User: What is the target, and where does the binder sit on it?

Reply: It is a bacterial transcriptional regulator of the LuxR family. The site is a largely nonpolar patch of helix surface, bordered by loops and a short strand that offer backbone groups for hydrogen bonding.

User: The binder is a 66-residue minibinder, and these are the sequences.

Target: MEIRVLIYEDNKMVRDAMQIILNGSAGYCCCGAYADGNHWERDLNGIKPDVVLMDIELPGINGVELTRRIRERFPEVKVLIQTVFNDSDKIFRAICAGASGYLLKTDPPQKYLEAINEVYNGGAPMSSSVASKVLRFFTHHNVILVSPDGINYHLSEREKYILHLMIEGHDFKSIAALAYISYETVRSHVKQIYKKLHVAGRTEAIMKAIQQGLS

Starting binder: DEEDEEIEEEMEEVEEELNEENKEKFRGMARAFRFLMKNRDFFSPEEIQQIRQSMRKQMKFLLENQ

How do they meet?

Reply: Every structure and outcome here, including any effect on binding, is computed rather than measured. The binder's second and third helices and the loop between them cover the target's Phe92, Ile95, Met126, Leu135 and Phe138. Residues numbered up to 66 below are the binder's, and all higher numbers are the target's. Each mutant is compared with the working design, meaning the best so far.

User: What does L36I + F61Y do?

Reply: This mutant is inferior by the score, so the starting binder remains the working design. Leu36 originally rests against Val134, Leu135 and Phe138, while Phe61 just grazes Asn142. The mutant has no reliably predicted pose, so its contacts cannot explain the result or separate the swaps.

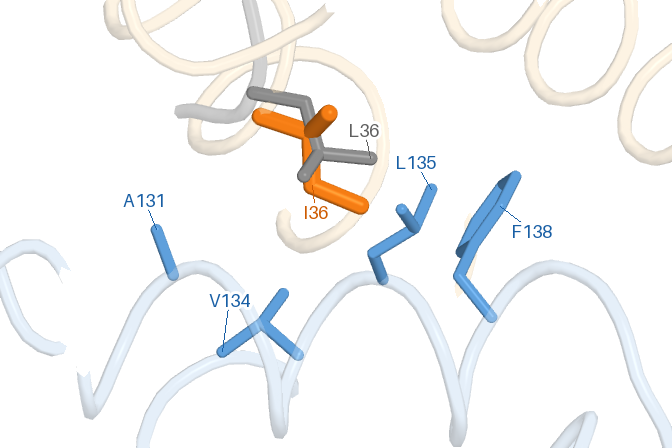
L36I is shown near Val134, Leu135 and Phe138, with the old side chain gray, the new one orange and target residues blue. In every panel, a dashed line is a polar contact in that particular model; the discussion ignores those that don't recur across predictions.

User: What about A32V + F35Y?

Reply: The pair is superior by the score and becomes the working design. Ala32 touches Phe92 and Phe138, and the larger valine also reaches Ile95 and Cys96. Tyr35 keeps the phenylalanine's contacts with Ile95, Gly101, Ala124 and Met126, gives up Ser100, and hydrogen-bonds to the Pro125 backbone. Phe42 also gains contact with Met126. Fuller packing or the new bond could be responsible.

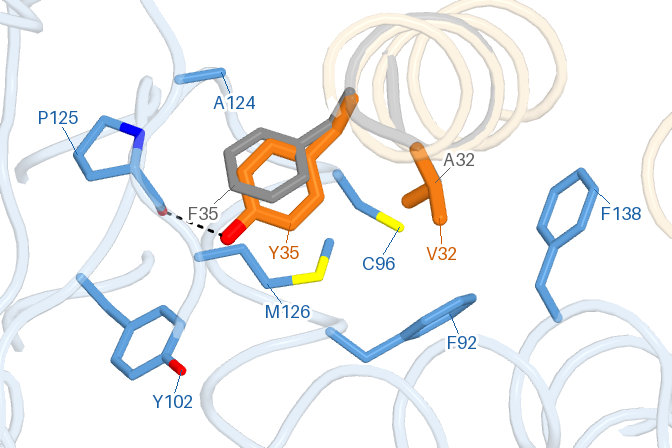
A32V + F35Y is shown near Phe92, Cys96, Pro125 and Met126, with the old binder laid onto the new pose.

User: How does F43M + L62V fare?

Reply: By the score it is far inferior, and it is discarded. Phe43, in the binder's loop, covers Ala131 and Leu135, whereas methionine meets only Leu135. Phe42 loses Met126, though Leu36 gains contact with Leu135. Leu62 has no stable target contact, and valine merely brushes Ile144. Losing the ring may loosen this corner, but the swap at 62 could also matter.

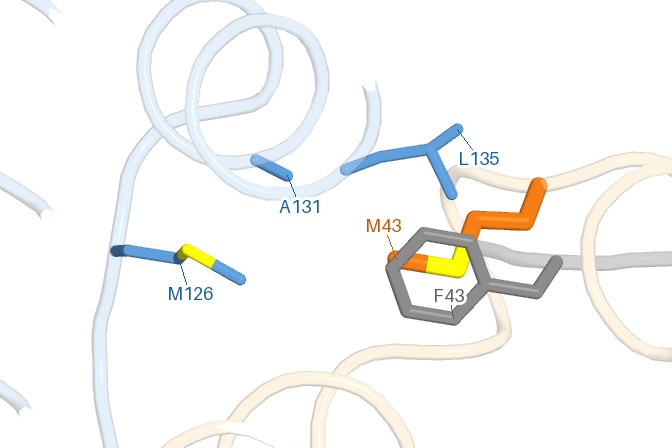
F43M is shown beside Met126, Ala131 and Leu135.

User: And F42K?

Reply: Lysine is superior by the score and is carried forward. Phe42, at the end of the second helix, lies against Met126, Ser127, Ser128 and Ala131. Lys42 keeps all but Ser128 and adds a hydrogen bond to the Met126 backbone. This fairly polar edge probably suits a side chain that packs with its stem and donates a bond with its tip.

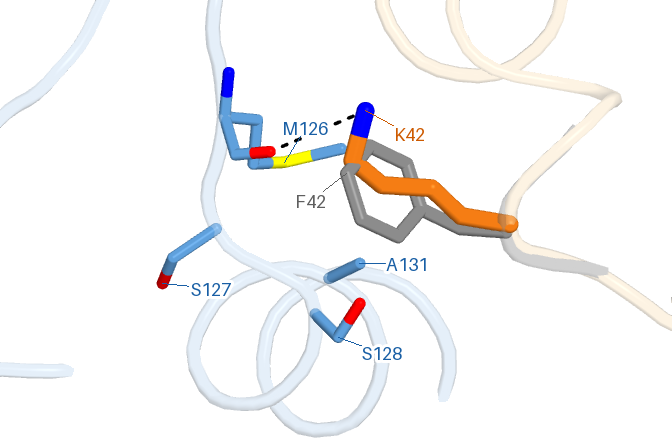
F42K is shown by Met126, Ser127, Ser128 and Ala131, with the old binder laid onto the new pose.

User: What happens with Y35M?

Reply: The score rates it superior, so Met35 joins the working design. The Pro125 hydrogen bond and the Gly101 contact go, but methionine keeps Ile95, Ala124 and Met126 and adds Ser100 and Tyr102. Leu36 also gains contact with Leu135. A flexible nonpolar chain seems to fit this pocket better than tyrosine's ring, even without the bond.

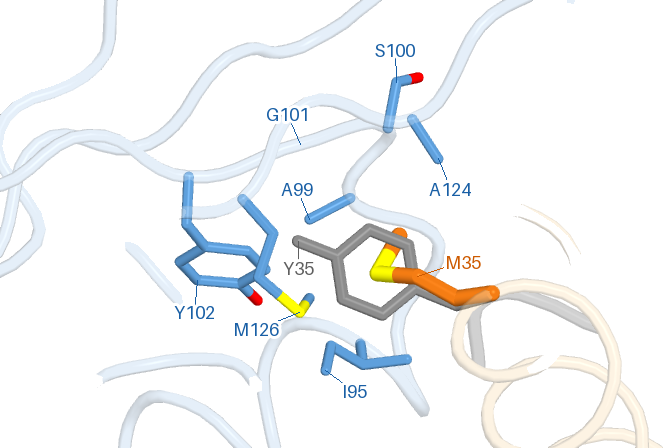
Y35M is shown among Ile95, Ser100, Tyr102, Ala124 and Met126.

User: What comes of L36F + K38Y?

Reply: This mutant is far inferior by the score and is dropped. Phe36 meets the same Val134, Leu135 and Phe138 as leucine. Tyr38 trades lysine's bond to the Gly122 backbone for one to Glu118, keeping Ala124 and adding Gly123. Asn39 gains a bond to the Met126 backbone, but Phe33 loses Phe138. The larger ring at 36 may crowd its neighbors, though the contacts do not clearly explain so large a drop.

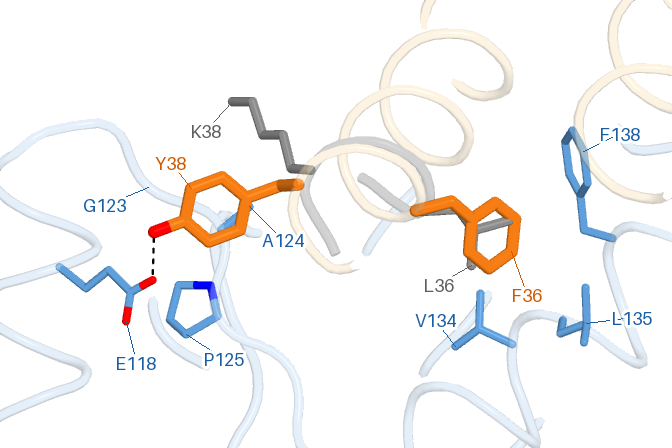
L36F + K38Y is shown with Glu118, Ala124, Val134, Leu135 and Phe138.

User: How about M35F + M55F?

Reply: It comes out inferior by the score, and both methionines stay. Phe35 touches much the same pocket, with Gly101 in place of Tyr102. In the third helix, Phe55 leans on Phe138 just as methionine does. A rigid ring at 35 may again fit less well, but its effect cannot be separated from that of Phe55.

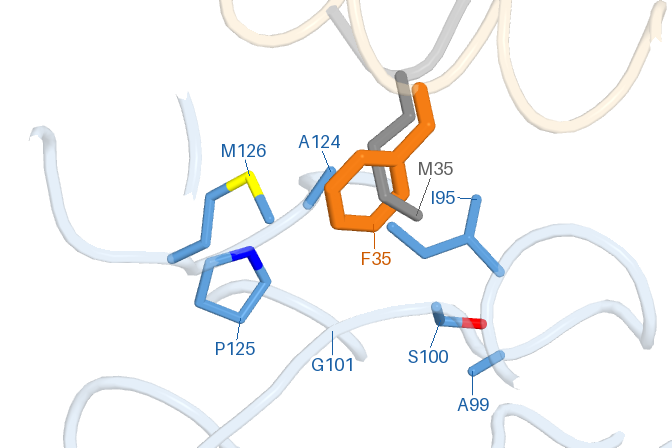
M35F is shown among Ile95, Ser100, Gly101, Ala124 and Met126.

User: What does I51V + S54K give?

Reply: It gives a mutant superior by the score, and both swaps are kept. Val51 retains isoleucine's contacts with Leu135 and Phe138. Lys54, like serine, lies against Phe138 and Thr139, but its hydrogen bond goes to the backbone of His141 instead of Phe138. Lysine's reach may suit the loop beyond this target helix, although the smaller valine could contribute too.

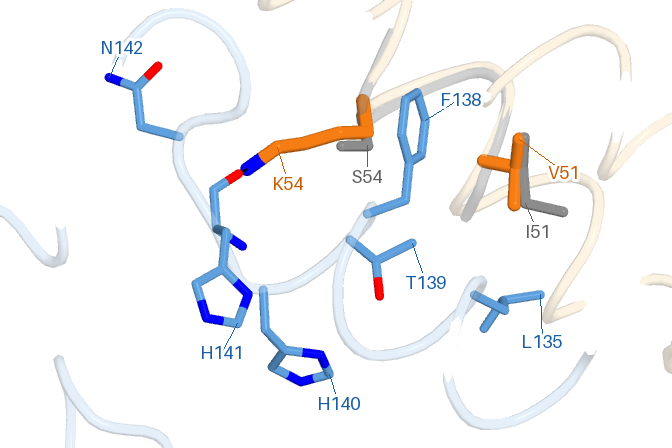
I51V + S54K is shown near Leu135, Phe138, Thr139 and His141.

User: And K54D?

Reply: Aspartate is inferior by the score, so lysine stays. Asp54 still touches Phe138 and Thr139, but the His141 bond disappears, as does the bond from Lys42 to Met126. A short, negatively charged side chain cannot donate a hydrogen bond to a backbone carbonyl, which may account for part of the loss.

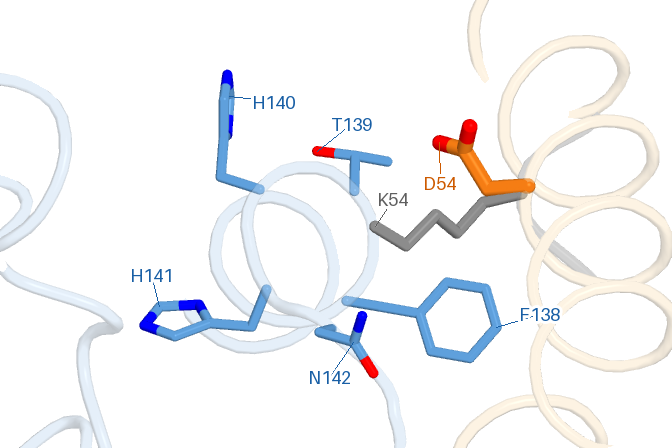
K54D is shown beside Phe138, Thr139 and His141.

User: What about K54Y?

Reply: The score finds tyrosine inferior too, and Lys54 is retained. Tyr54 keeps Phe138, Thr139 and the His141 backbone bond, and even bonds to the Asn142 backbone. Those contacts do not explain the decline. Taken with aspartate, the result suggests that lysine's flexibility or positive charge matters beyond hydrogen bonding alone.

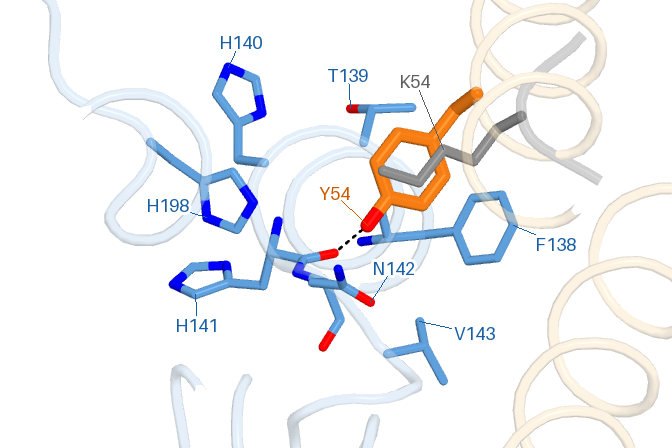
K54Y is shown with Phe138, Thr139, His141 and Asn142.

User: How does F43Y + V51L do?

Reply: It is inferior by the score and is set aside. Tyr43 keeps Ala131 and Leu135 and adds a bond to the Ala131 backbone. Leu51 touches Leu135 and Phe138, as valine does. Elsewhere Met35 picks up Gly101, but Met55 loses Phe138. The added bulk might shift the third helix, though neither swap is tested alone.

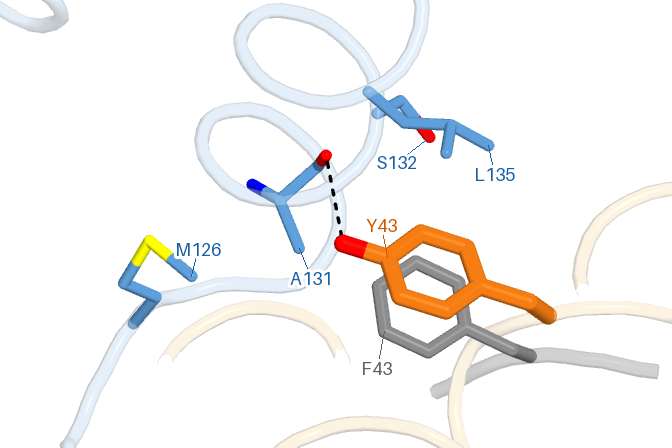
F43Y is shown near Met126, Ala131, Ser132 and Leu135.

User: What is the effect of R31I?

Reply: Isoleucine proves inferior by the score, so arginine remains. Arg31, in the second helix, hydrogen-bonds to the Cys96 backbone, whereas Ile31 only rests against Ile95. Lys38 also loses its Gly122 bond, Lys42 loses Ser128, and Gln58 loses Asn142. Arginine may be an anchor that helps hold the whole binder in position.

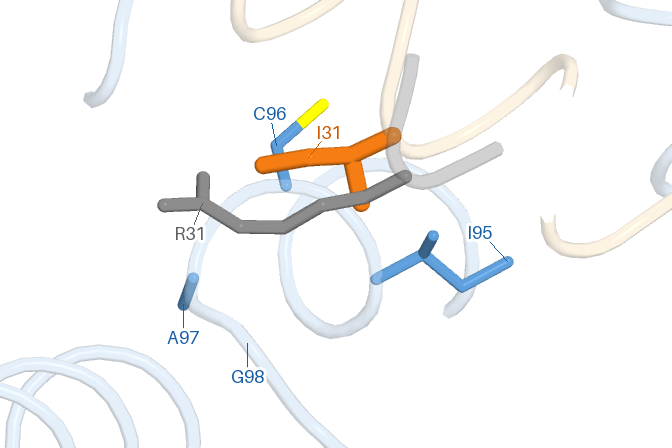
R31I is shown beside Ile95, Cys96 and Ala97.

User: And F61L?

Reply: The two are about level by the score, and the working design keeps Phe61. That ring, late in the third helix, lies against Ile144, while leucine only skims Asn142. This peripheral contact seems to add little to predicted binding.

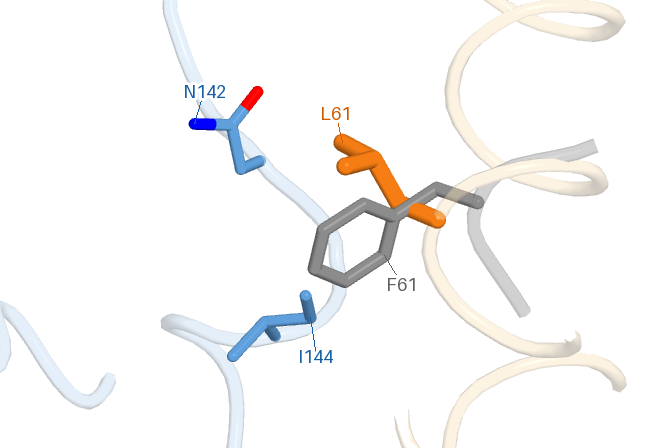
F61L is shown near Asn142 and Ile144.

User: What does M29H do?

Reply: It leaves the score essentially unchanged and is not adopted. Met29, in the second helix, touches Val143, while histidine meets Ile144 and Val146 instead. One set of edge contacts apparently substitutes for the other.

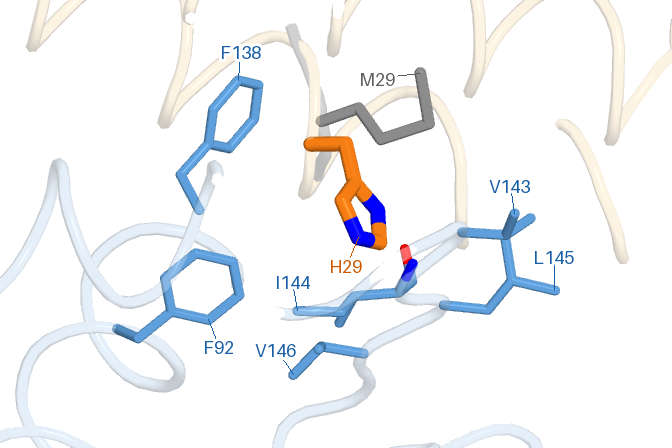
M29H is shown with Val143, Ile144 and Val146.

User: How about G28N + M35I?

Reply: By the score this mutant is comparable, so the working design stands. Asn28 sits against Cys96, which glycine hardly reaches. Ile35 matches methionine's contacts in the working design: Ile95, Ser100, Ala124 and Met126. Gln58 moves from Asn142 to Ile144, and Lys42 loses its Met126 bond. The pocket seems to accept another aliphatic side chain, unless the swaps offset each other.

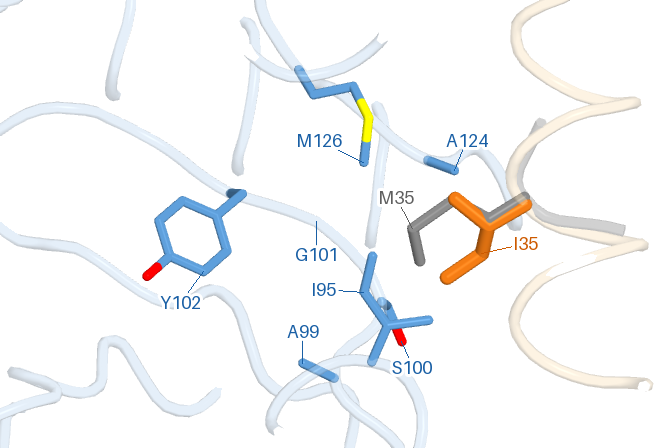
M35I is shown among Ile95, Ser100, Ala124 and Met126.

User: What happens with V32P + F33L?

Reply: The result is far inferior by the score, and neither swap is kept. Pro32 retains valine's Phe92, Ile95 and Phe138 and adds Cys96, while Leu33 meets Phe138 as phenylalanine does. The contacts therefore offer no explanation. Proline lacks the backbone hydrogen that a helix needs and may strain the second helix, but losing the ring at 33 could also count.

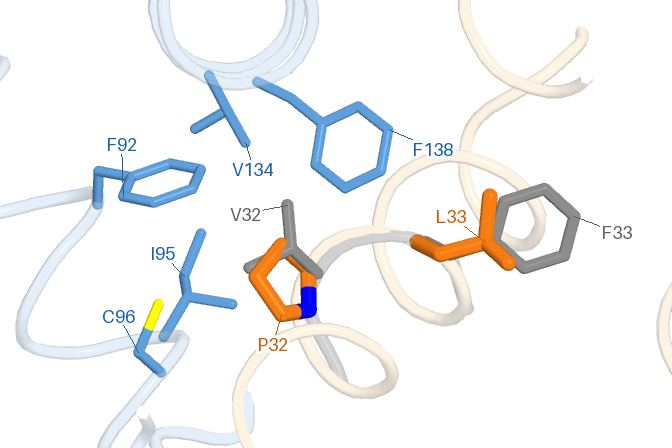
V32P + F33L is shown against Phe92, Ile95, Cys96 and Phe138.

User: And M35E + E47R?

Reply: The score places it far inferior, so it is discarded. Glu35 keeps only Ile95, losing Ser100, Ala124 and Met126, and Lys42 loses its Met126 bond. In the third helix, Arg47 touches Leu135 as glutamate does. A charge in the largely nonpolar pocket at 35 is the likelier cause, though the charge reversal at 47 is not ruled out.

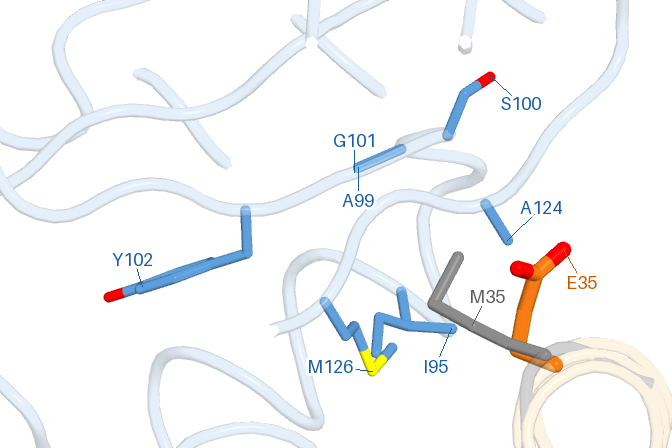
M35E is shown near Ile95, Ser100, Ala124 and Met126.

User: Which design is best overall?

Reply: It is the working design, which differs from the start by A32V + F35M + F42K + I51V + S54K. It is far superior to the start by the score, and its interface is predicted with confidence.

Final binder: DEEDEEIEEEMEEVEEELNEENKEKFRGMARVFRMLMKNRDKFSPEEIQQVRQKMRKQMKFLLENQ

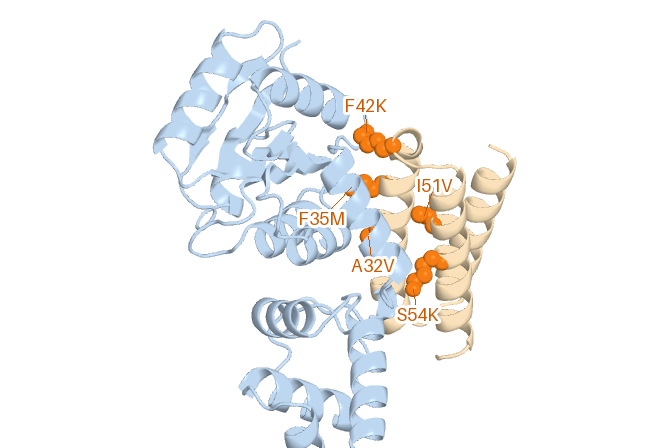
The whole final complex is shown with the target pale blue, the binder pale orange and the side chains that differ from the start as orange spheres.

User: So what does this target want from a binder?

Reply: The predictions favor a nonpolar center of moderate bulk. On the binder, that means valine at 32 against the target's Phe92, Ile95 and Phe138, and methionine, or perhaps isoleucine, at 35 between Ile95 and Met126. Phe33, Leu36, Phe43, Val51 and Met55 complete the cover over Leu135 and Phe138, although the evidence for them comes from paired swaps.

Around that center, they favor polar side chains that reach the target's backbone: Arg31 to Cys96, Lys42 to Met126 and Lys54 to His141, with Lys38 bonding to Gly122 and Asn39 to Ala124. Positions 29 and 61 look tolerant.

The predictions argue against isoleucine at 31 and aspartate or tyrosine at 54. Less certainly, they disfavor a charge or a ring at 35, proline at 32, extra bulk at 36, 51 or 55, and replacing Phe43. An added hydrogen bond does not by itself ensure better predicted binding.